Computed effects of mutations in a minibinder for a Mut7-C RNAse domain-containing protein

The target was a bacterial Mut7-C RNAse domain-containing protein, and the binder was a minibinder of 63 residues.

Target sequence: MKEDQFVVYKLQKLAILLRILGFDVLYSQNKDYIPVINLAKRENRILLSRVKFLRKLPWIFYLKEDDLDGQLEQTIKELKLKLKKENIFTRCSKCNNFLQEIQEDEVKREIPFDVFGRGYWFKRCFNCGKIFWNGNHMITLKEKFKKLNILS

Starting binder sequence: SARARARDAAPNSLASALARFMGGPLPDDENTEIEEEELPPRRRRHYAELRRRYGTGPYRRLQ

Computed backbone of the complex, before any changes:
């Protein structure tokens, strides 16, 4: 099955979430929808949008839900997205690039001191420098995904 | 909307969990409740051209 790729129009929170779930998601700082449409067509991406009149174009996916929980639920359910546990936390939520595993000592100067020695794994985006680890923030987010019945 | 912002602000919301994961406030989504009639004439003509070029109808995936 072909992996779905996305671009969002003014749905930055949803883009961040979908990246955390492992999806390739672009968003533009552009306030105009036209370059976003052109990007979606050029790269064969599903365009996610809340702009009602754009839904008349059949390859633009309209999100009726206006809160993040509903938007994620609608996207997964209506697009019948296949979520794979191994894809979660493989992409940078900030810049969409793949994360690379790193050792704890490599990041000791860049993270809170109380995170060391707890047995966490660490990943880094070498495009933007952001560091991720499997602390309570990540556990809480995974529990939300389970409650939304999006991880089996 | 005010209701949507309240739902996202709730401590048990996905938005609150995401903000904690990201380590700070999330970007605000801009209002996109724009009607076709509110577009400038140039934009309405461009949108009409898109509909002619790429068709209309219910959502379907690109191939």
């Amino acid at each position: 099955m072909k992996e779905d790729q996305f671009v969002v129009y003014k749905l930055q929170k949803l883009a961040i979430l979908l990246r955390i779930l492992g999806f390739d998601v672009l968003y533009s700082q552009n306030k105009d929808y036209i370059p976003v449409i052109n990007l979606a067509k050029r790269e064969n991406r599903i365009l996610l949008s809340r702009v009602k009149f754009l839904r008349k174009l059949p390859w633009i996916f309209y999100l009726k839900e206006d809160d993040l929980d509903g938007q994620l639920e609608q996207t997964i359910k209506e697009l019948k997205l296949k979520l794979k546990k191994e894809n979660i936390f493989t992409r940078c939520s900030k810049c969409n690039n793949f994360l690379q595993e790193i050792q704890e000592d490599e990041v000791k100067r860049e993270i809170p001191f109380d995170v060391f020695g707890r047995g966490y794994w660490f990943k880094r985006c070498f495009n933007c420098g952001k560091i991720f680890w499997n602390g309570n923030h990540m556990i809480t987010l995974k529990e939300k995904f389970k409650k939304l019945n999006i991880l089996s | 909307s005010a209701r949507a912002r309240a739902r996202d602000a709730a401590p048990n919301s996905l938005a609150s969990a995401l903000a904690r994961f990201m380590g700070g406030p999330l970007p605000d989504d801009e209002n996109t409740e724009i009607e076709e009639e509110e577009l400038p004439p140039r934009r309405r003509r461009h949108y009409a051209e898109l509909r002619r070029r790429y068709g209309t109808g219910p959502y379907r995936r690109l191939q």

All structures here are computed models, and the effects on binding are estimates drawn from them that no experiment has yet tested.

The first mutant carried Y47F and R51I, both in binder helix 3, and was predicted to engage the target more strongly than the baseline, which at this point was the starting binder. Y47 had packed on target F53, L54 and L57, and its side chain had hydrogen-bonded to the backbone of F53. F47 gave up that bond but kept the packing and added K56. R51 had made only fleeting contact with target K56 and L57, whereas I51 packed steadily on both. A likely reason is that nonpolar side chains suit this largely greasy patch, though the two mutations were not separated. Both were carried into the new baseline.

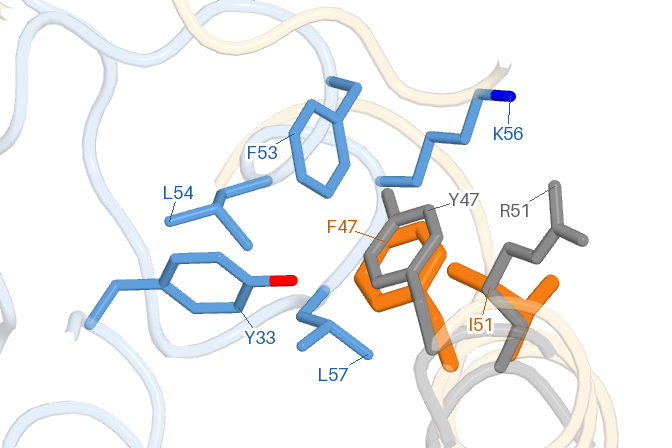
Close-up of Y47F and R51I, with the old side chains in gray, the new ones in orange and target residues Y33, F53, L54, K56 and L57 in blue. These views use one predicted model apiece and draw its polar contacts as dashes; the text counts only contacts that most of the models share.

The next mutant combined A4D in helix 1 with T32Q in a loop, and its predicted affinity was down. In the baseline, binder A4 packed on target D66 and D67. D4 kept only D66, and placed a negative charge close to that residue's own. Q32 still hydrogen-bonded to target K10 but lost the packing T32 had made there. Repulsion between the acids at position 4 may have been the main cost. The baseline was unchanged.

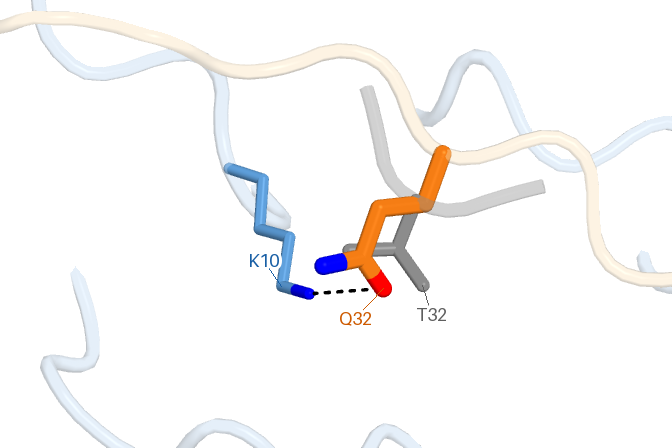
Close-up of T32Q, with target residue K10 drawn.

If R43A in helix 3 and P58F in a loop were introduced together, binding was predicted to stay about the same. R43 had formed a salt bridge with target D32 and packed on I34; A43 lost the first and nearly all of the second. F58, by contrast, packed on target I46, W59, I60, F61 and L79, where P58 had made no steady target contact. The new aromatic packing may have offset the lost charge pair. Neither mutation was kept.

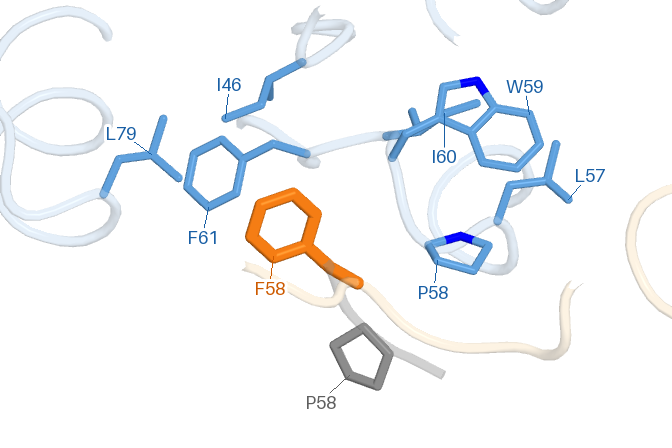
Close-up of P58F, with target residues I46, L57, P58, W59, I60, F61 and L79 drawn.

What was modeled next was R7Y in helix 1 with D29F in a loop, and the pair appeared to impair binding. R7 had formed salt bridges with target D66 and D67, and Y7 could only pack, on D67 and D69. D29 had formed a salt bridge with target K13, and its side chain had hydrogen-bonded to the backbone of Q12 and K13. F29 made only loose contacts in that area. Both changes removed a charge that had matched the target's, which probably explains the prediction, although the shares cannot be divided. The baseline stood.

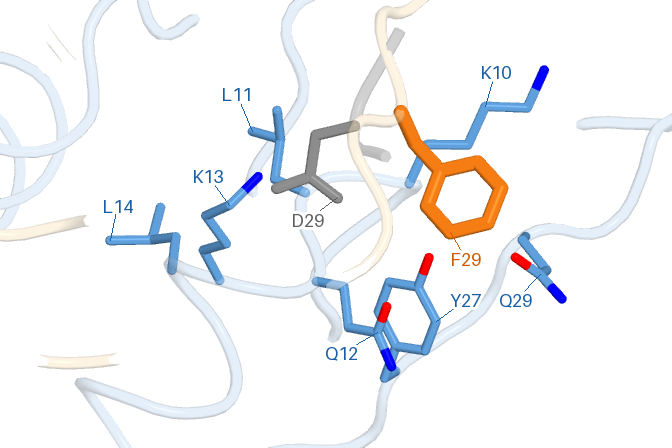
Close-up of D29F, with target residues K10, L11, Q12, K13, L14, Y27 and Q29 drawn.

The mutant with L18V in helix 2 and R61Q in a loop near the C-terminus was modeled as engaging the target as strongly as the baseline did. L18 had packed on target I16 and L17, while the smaller V18 touched its neighbors only lightly. Q61 lost both the salt bridge of R61 with target D4 and its side-chain hydrogen bond to the backbone of L79. Elsewhere, binder D8 gained a salt bridge with target K13, which may have compensated in part. The changes were not adopted.

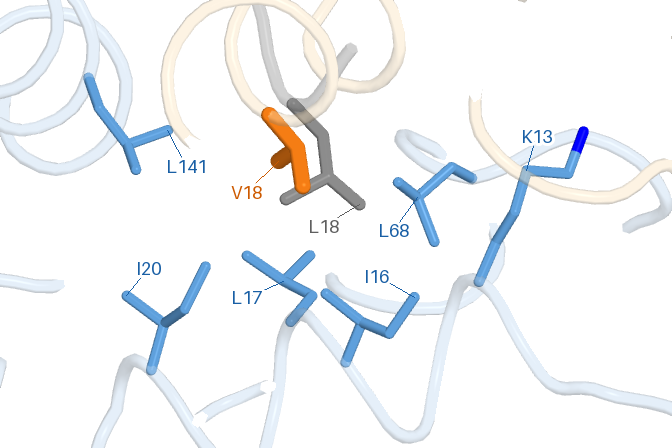
Close-up of L18V, with target residues K13, I16, L17, I20, L68 and L141 drawn.

For the mutant with P27N in a loop and I51W in helix 3, predicted affinity was down. P27 had packed on target Q12 and I16, and its backbone had hydrogen-bonded to K13; N27 kept only a faint contact with Q12. W51, though larger than I51, packed on target K56 alone and lost L57. Binder D29 also lost its salt bridge with K13. The contacts suggest that both sites fitted less well, and added bulk at position 51 brought no added packing. The baseline was retained.

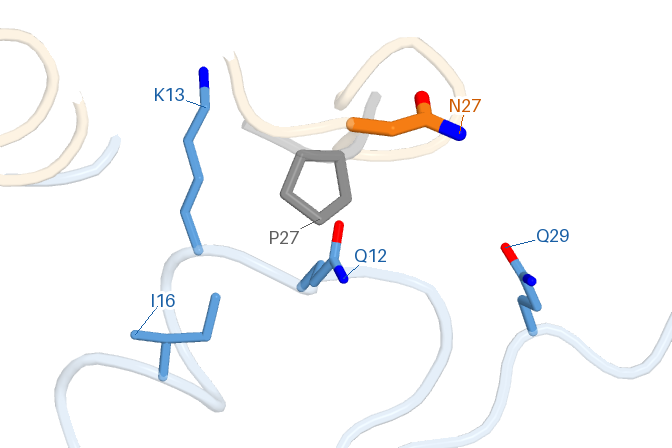
Close-up of P27N, with target residues Q12, K13, I16 and Q29 drawn.

If D8E in helix 1 and N31S in a loop were introduced, binding was expected to stay about the same. D8 lay close to the like charges of target D67 and D69, while its side chain hydrogen-bonded to the backbone of L68. E8 kept that bond and gained a salt bridge with target K13. Against this, binder R7 lost its packing on D67, and L14 lost its backbone hydrogen bond to D69. Position 31 made only marginal contact either way. Gains and losses may have cancelled, and the baseline did not change.

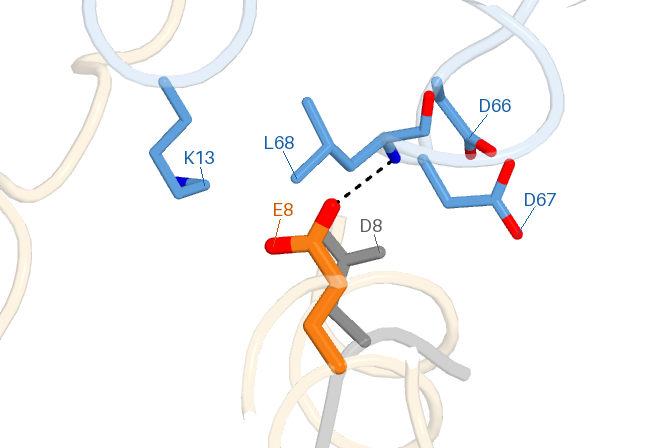
Close-up of D8E, with target residues K13, D66, D67 and L68 drawn.

What was modeled in the next mutant was A17S in helix 2 with P27M in a loop, and it appeared to impair binding. S17, like A17, only grazed target T140 and L141, with K144 now also nearby. M27 lost the packing of P27 on target Q12 and I16 and the backbone hydrogen bond to K13. The salt bridge between binder D29 and K13 vanished too, as it had with N27. The loss of the proline is the likelier cause, since position 17 changed so little. Neither mutation was carried forward.

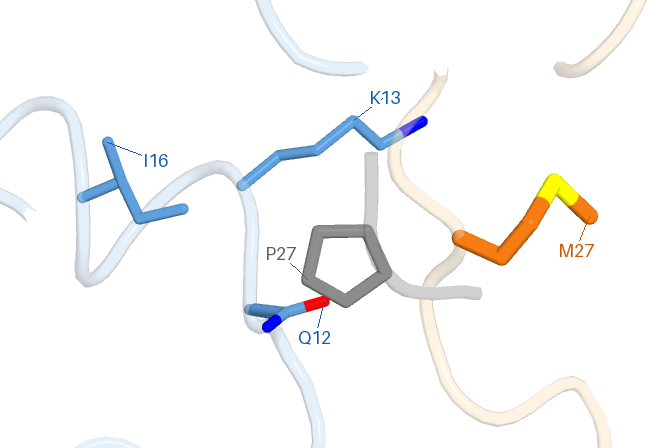
Close-up of P27M, with target residues Q12, K13 and I16 drawn.

The mutant with S1Y at the N-terminus and L18E in helix 2 was predicted to engage the target less strongly than the baseline did. S1 had hydrogen-bonded to target D66, and Y1 found no steady contact. E18 still packed on target I16 and L17 and added K13, so contact alone does not account for the result. One plausible reason is the cost of placing a charge against nonpolar residues, a cost the smaller but still nonpolar V18 would have avoided. The baseline remained in place.

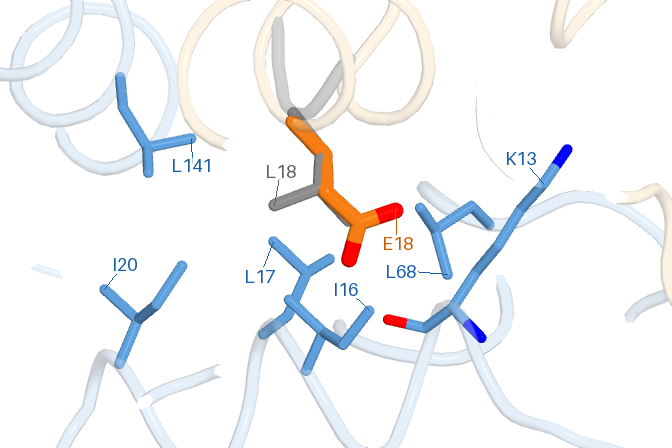
Close-up of L18E, with target residues K13, I16, L17, I20, L68 and L141 drawn.

With D8T in helix 1 and L14M in helix 2, predicted affinity was again down. T8 lost every steady contact of D8, including the side-chain hydrogen bond to the backbone of target L68. M14 largely held the place of L14, packing on target L17, L68, D69, K144 and F145, and trading L72 for L148. Binder A4 lost its packing, and R7 its salt bridge with target D66. The larger disturbance was around position 8, so the shorter, uncharged threonine is the more likely culprit. The mutant was set aside.

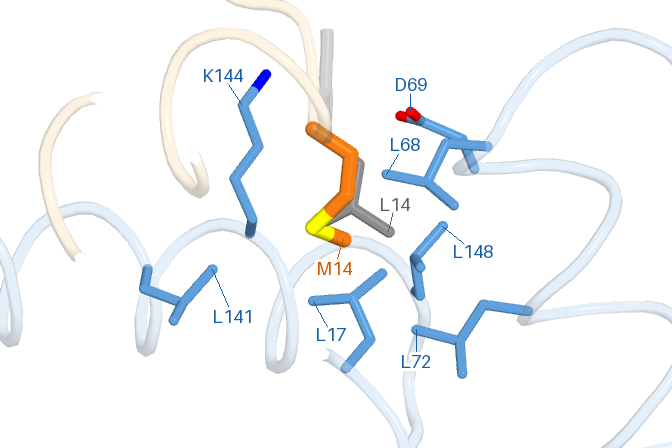
Close-up of L14M, with target residues L17, L68, D69, L72, L141, K144 and L148 drawn.

If D29E and E35V, both in loops, were introduced, binding was predicted to weaken. E29 preserved the salt bridge with target K13 and the side-chain hydrogen bonds to the backbone of Q12 and K13, but it no longer packed on K10 or K13. V35 lost the slight contact E35 had made with target F53. The longer acid may simply have fitted less snugly, but these modest changes do not fully explain the outcome. The baseline was kept.

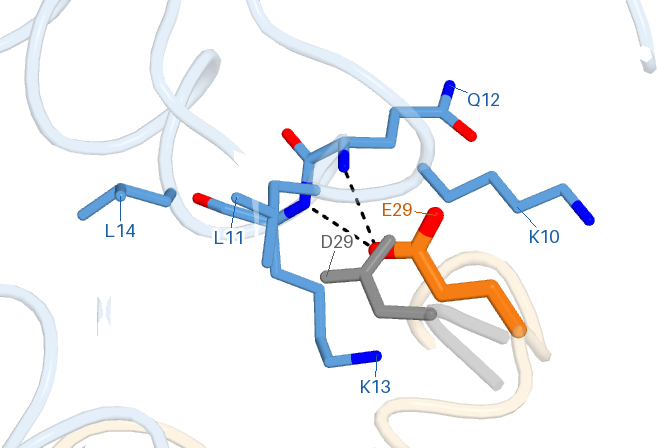
Close-up of D29E, with target residues K10, L11, Q12, K13 and L14 drawn.

What was modeled next was D8E again, now with M22E in helix 2, and the pair appeared to leave binding unaffected. E8 once more formed a salt bridge with target K13, at the price of the same contacts of binder R7 and L14. M22 had packed on target I16 and S93. E22 still packed on I16, hydrogen-bonded to S93, and made a backbone hydrogen bond to K130. Those polar contacts may have paid for the lost nonpolar surface. The baseline was not replaced.

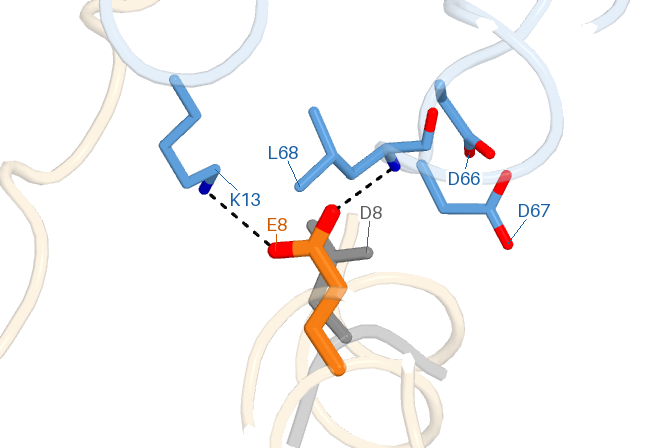
Close-up of D8E from the mutant that also carried M22E, with target residues K13, D66, D67 and L68 drawn.

The mutant with Y54L in helix 3 and R61K in a loop was modeled as engaging the target less strongly than the baseline did. L54 packed on target K41 and W59 just as Y54 had. K61 kept the positive charge of R61 but lost both the salt bridge with target D4 and the bond to the backbone of L79. Q61 had lost the same contacts in a mutant predicted to match the baseline, so this loss alone is not a secure explanation. New salt bridges from binder E33 to target R50 and K52 did not rescue the prediction, and the baseline stayed.

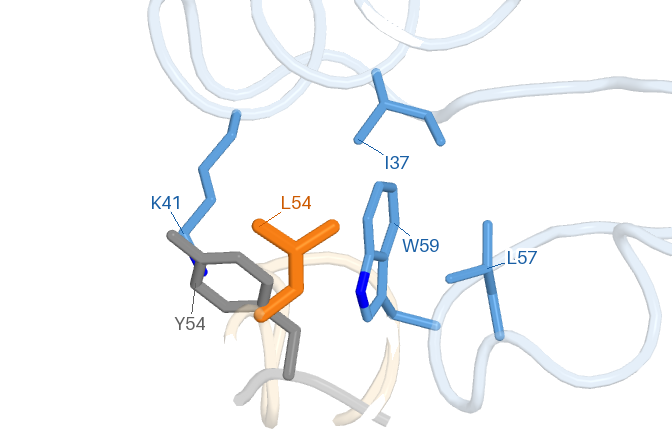
Close-up of Y54L, with the old binder laid onto the new pose and target residues I37, K41, L57 and W59 drawn.

For the mutant with A17V in helix 2 and R43Q in helix 3, predicted affinity was up. A17 had only grazed target T140 and L141, whereas V17 packed on both. Q43 gave up the salt bridge of R43 with target D32, but packed on D32, Y33 and I34 and made a backbone hydrogen bond to Y33. Nearby, binder T32 and I34 gained backbone hydrogen bonds with target K52 and F53. The added nonpolar packing at position 17 and the closer fit at 43 both seem favorable, but their effects were not isolated. Both mutations joined Y47F and R51I in the new baseline.

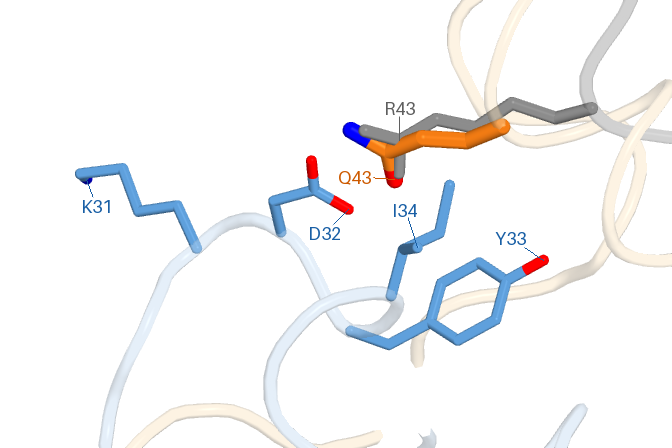
Close-up of R43Q, with target residues K31, D32, Y33 and I34 drawn.

If T32E and Y59W, both in loops, were introduced into this baseline, binding was expected to stay about the same. E32 lost all the steady contacts of T32, among them the side-chain hydrogen bond to the backbone of target R50 and the backbone pairing with K52. W59 kept the packing of Y59 on target W59, I60, F61 and L79, and added I46. The larger aromatic surface may have balanced the losses at position 32. Neither change was adopted.

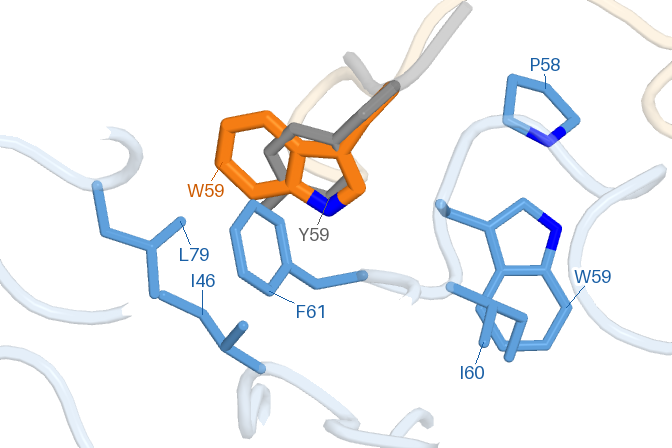
Close-up of Y59W, with target residues I46, P58, W59, I60, F61 and L79 drawn.

What was modeled next was E30L with L39I, both in loops, and the pair appeared to impair binding. L30 still packed on target K10 and gained a backbone hydrogen bond with it, but lost Q29. I39 held target F53 and added Y33. Binder I34, however, lost its packing on F53 and its backbone hydrogen bond there, and T32 lost its own with K52. Removing a negative charge beside K10 may also have counted, but the contacts leave the cause open. The baseline was unchanged.

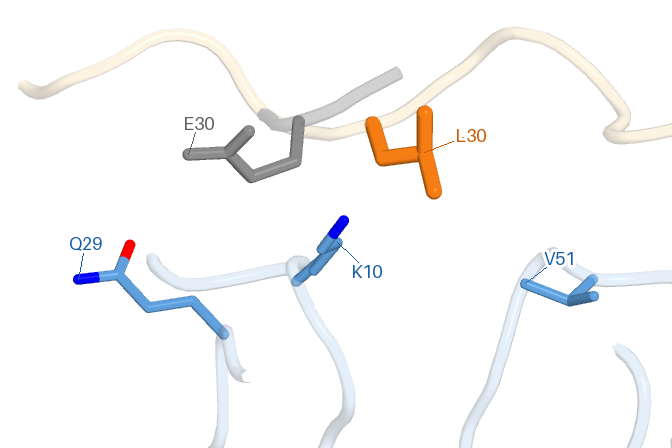
Close-up of E30L, with target residues K10, Q29 and V51 drawn.

The mutant with S1H at the N-terminus and L50M in helix 3 was predicted to engage the target as strongly as the baseline did. H1 lost the hydrogen bond of S1 to target D66. M50 kept the packing of L50 on target L57 and extended it to W59. Another nonpolar side chain of similar size was evidently tolerated in the model at position 50, and the extra packing may have covered the loss at the terminus. The baseline was left as it was.

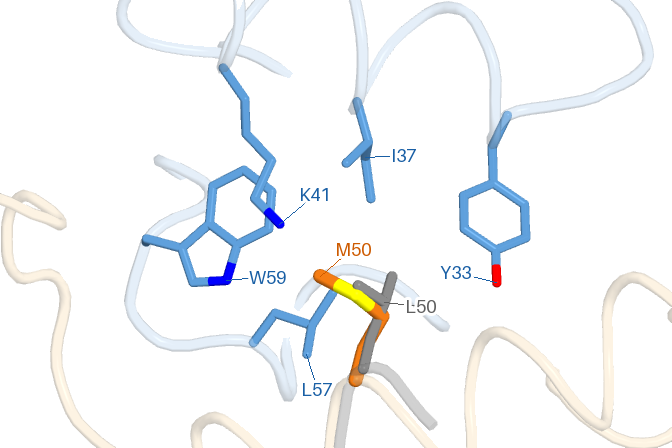
Close-up of L50M, with target residues Y33, I37, K41, L57 and W59 drawn.

For the mutant with D29P and R61E, both in loops, predicted affinity was down. D29 had packed on target L11, and its side chain had hydrogen-bonded to the backbone of Q12; P29 had no means of replacing that bond and made only weak contacts. E61 lost the salt bridge with target D4 and the bond to the backbone of L79. Reversing the charge opposite an acid is an expected penalty, but the two sites cannot be told apart here. The mutant was dropped.

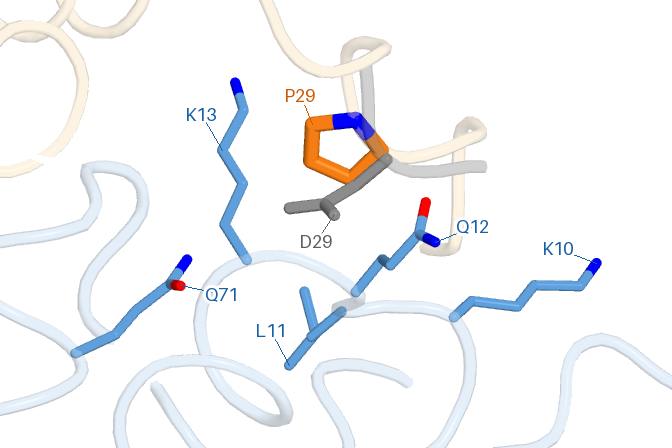
Close-up of D29P, with target residues K10, L11, Q12, K13 and Q71 drawn.

If L14Q in helix 2 and Y59I in a loop were introduced, binding was predicted to weaken. Q14 reproduced the contacts of L14, packing on target L17, L68, D69, L72 and K144 and keeping the backbone hydrogen bond to D69. I59 lost all the packing of Y59 on target W59, I60, F61 and L79. The missing aromatic ring is the clearest explanation, although a polar side chain among leucines may also have carried a cost. The baseline survived unchanged.

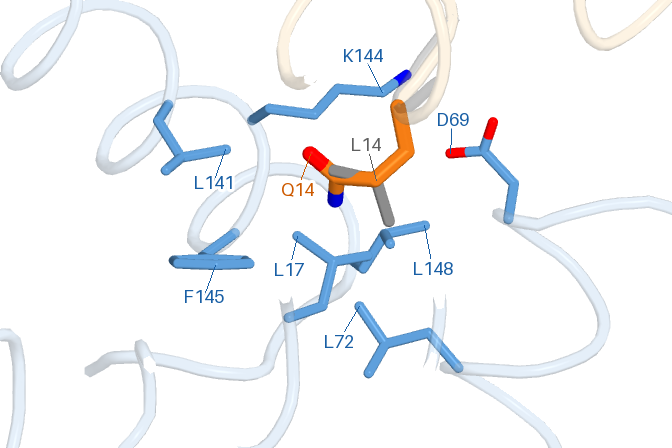
Close-up of L14Q, with target residues L17, D69, L72, L141, K144, F145 and L148 drawn.

The best design overall was therefore the starting binder with Y47F, R51I, A17V and R43Q, and it was predicted to bind better than the start.

Final binder sequence: SARARARDAAPNSLASVLARFMGGPLPDDENTEIEEEELPPRQRRHFAELIRRYGTGPYRRLQ

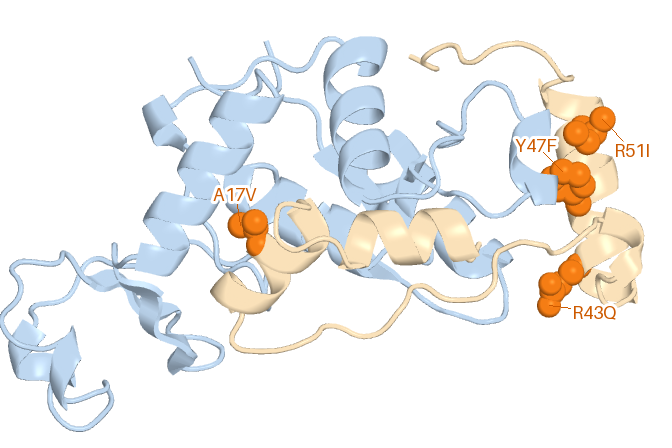
The whole final complex, with the target in pale blue, the binder in pale orange and the side chains that differ from the start shown as orange spheres.

Taken together, the predictions favored a binder that meets this target with nonpolar side chains in the middle and well-placed charges around them. In helix 3, F47, L50 and I51 covered target F53, L54, K56 and L57. A medium-sized nonpolar residue seemed to suit position 51, where tryptophan gave no advantage. In helix 2, V17, L18 and F21 faced target I16, L17, I20 and L141; valine was tolerated at 18, while glutamate there coincided with a weaker prediction. Position 14 was best left as leucine, since methionine and glutamine both appeared in weaker mutants, though never alone.

At position 59 the predictions favored an aromatic ring against target W59, I60, F61 and L79, with tyrosine and tryptophan both acceptable. P27 merited keeping, as both replacements lost its contacts with target Q12, I16 and K13. D29 also merited keeping beside Q12 and K13: phenylalanine, glutamate and proline all accompanied weaker predictions, each with a second mutation present.

Near target D66 and D67, the models favored a positive charge at position 7 and advised against a new acid at position 4. An acid at position 8 was acceptable as aspartate or glutamate. Arginine at 61 paired with target D4, but its importance remains uncertain, because glutamine there cost nothing overall in its one mutant. Position 43 did not need its charge, and glutamine was the favored choice. The main things to avoid were acids placed against target acids, charges set into nonpolar patches, and the loss of side chains that fill the aromatic site.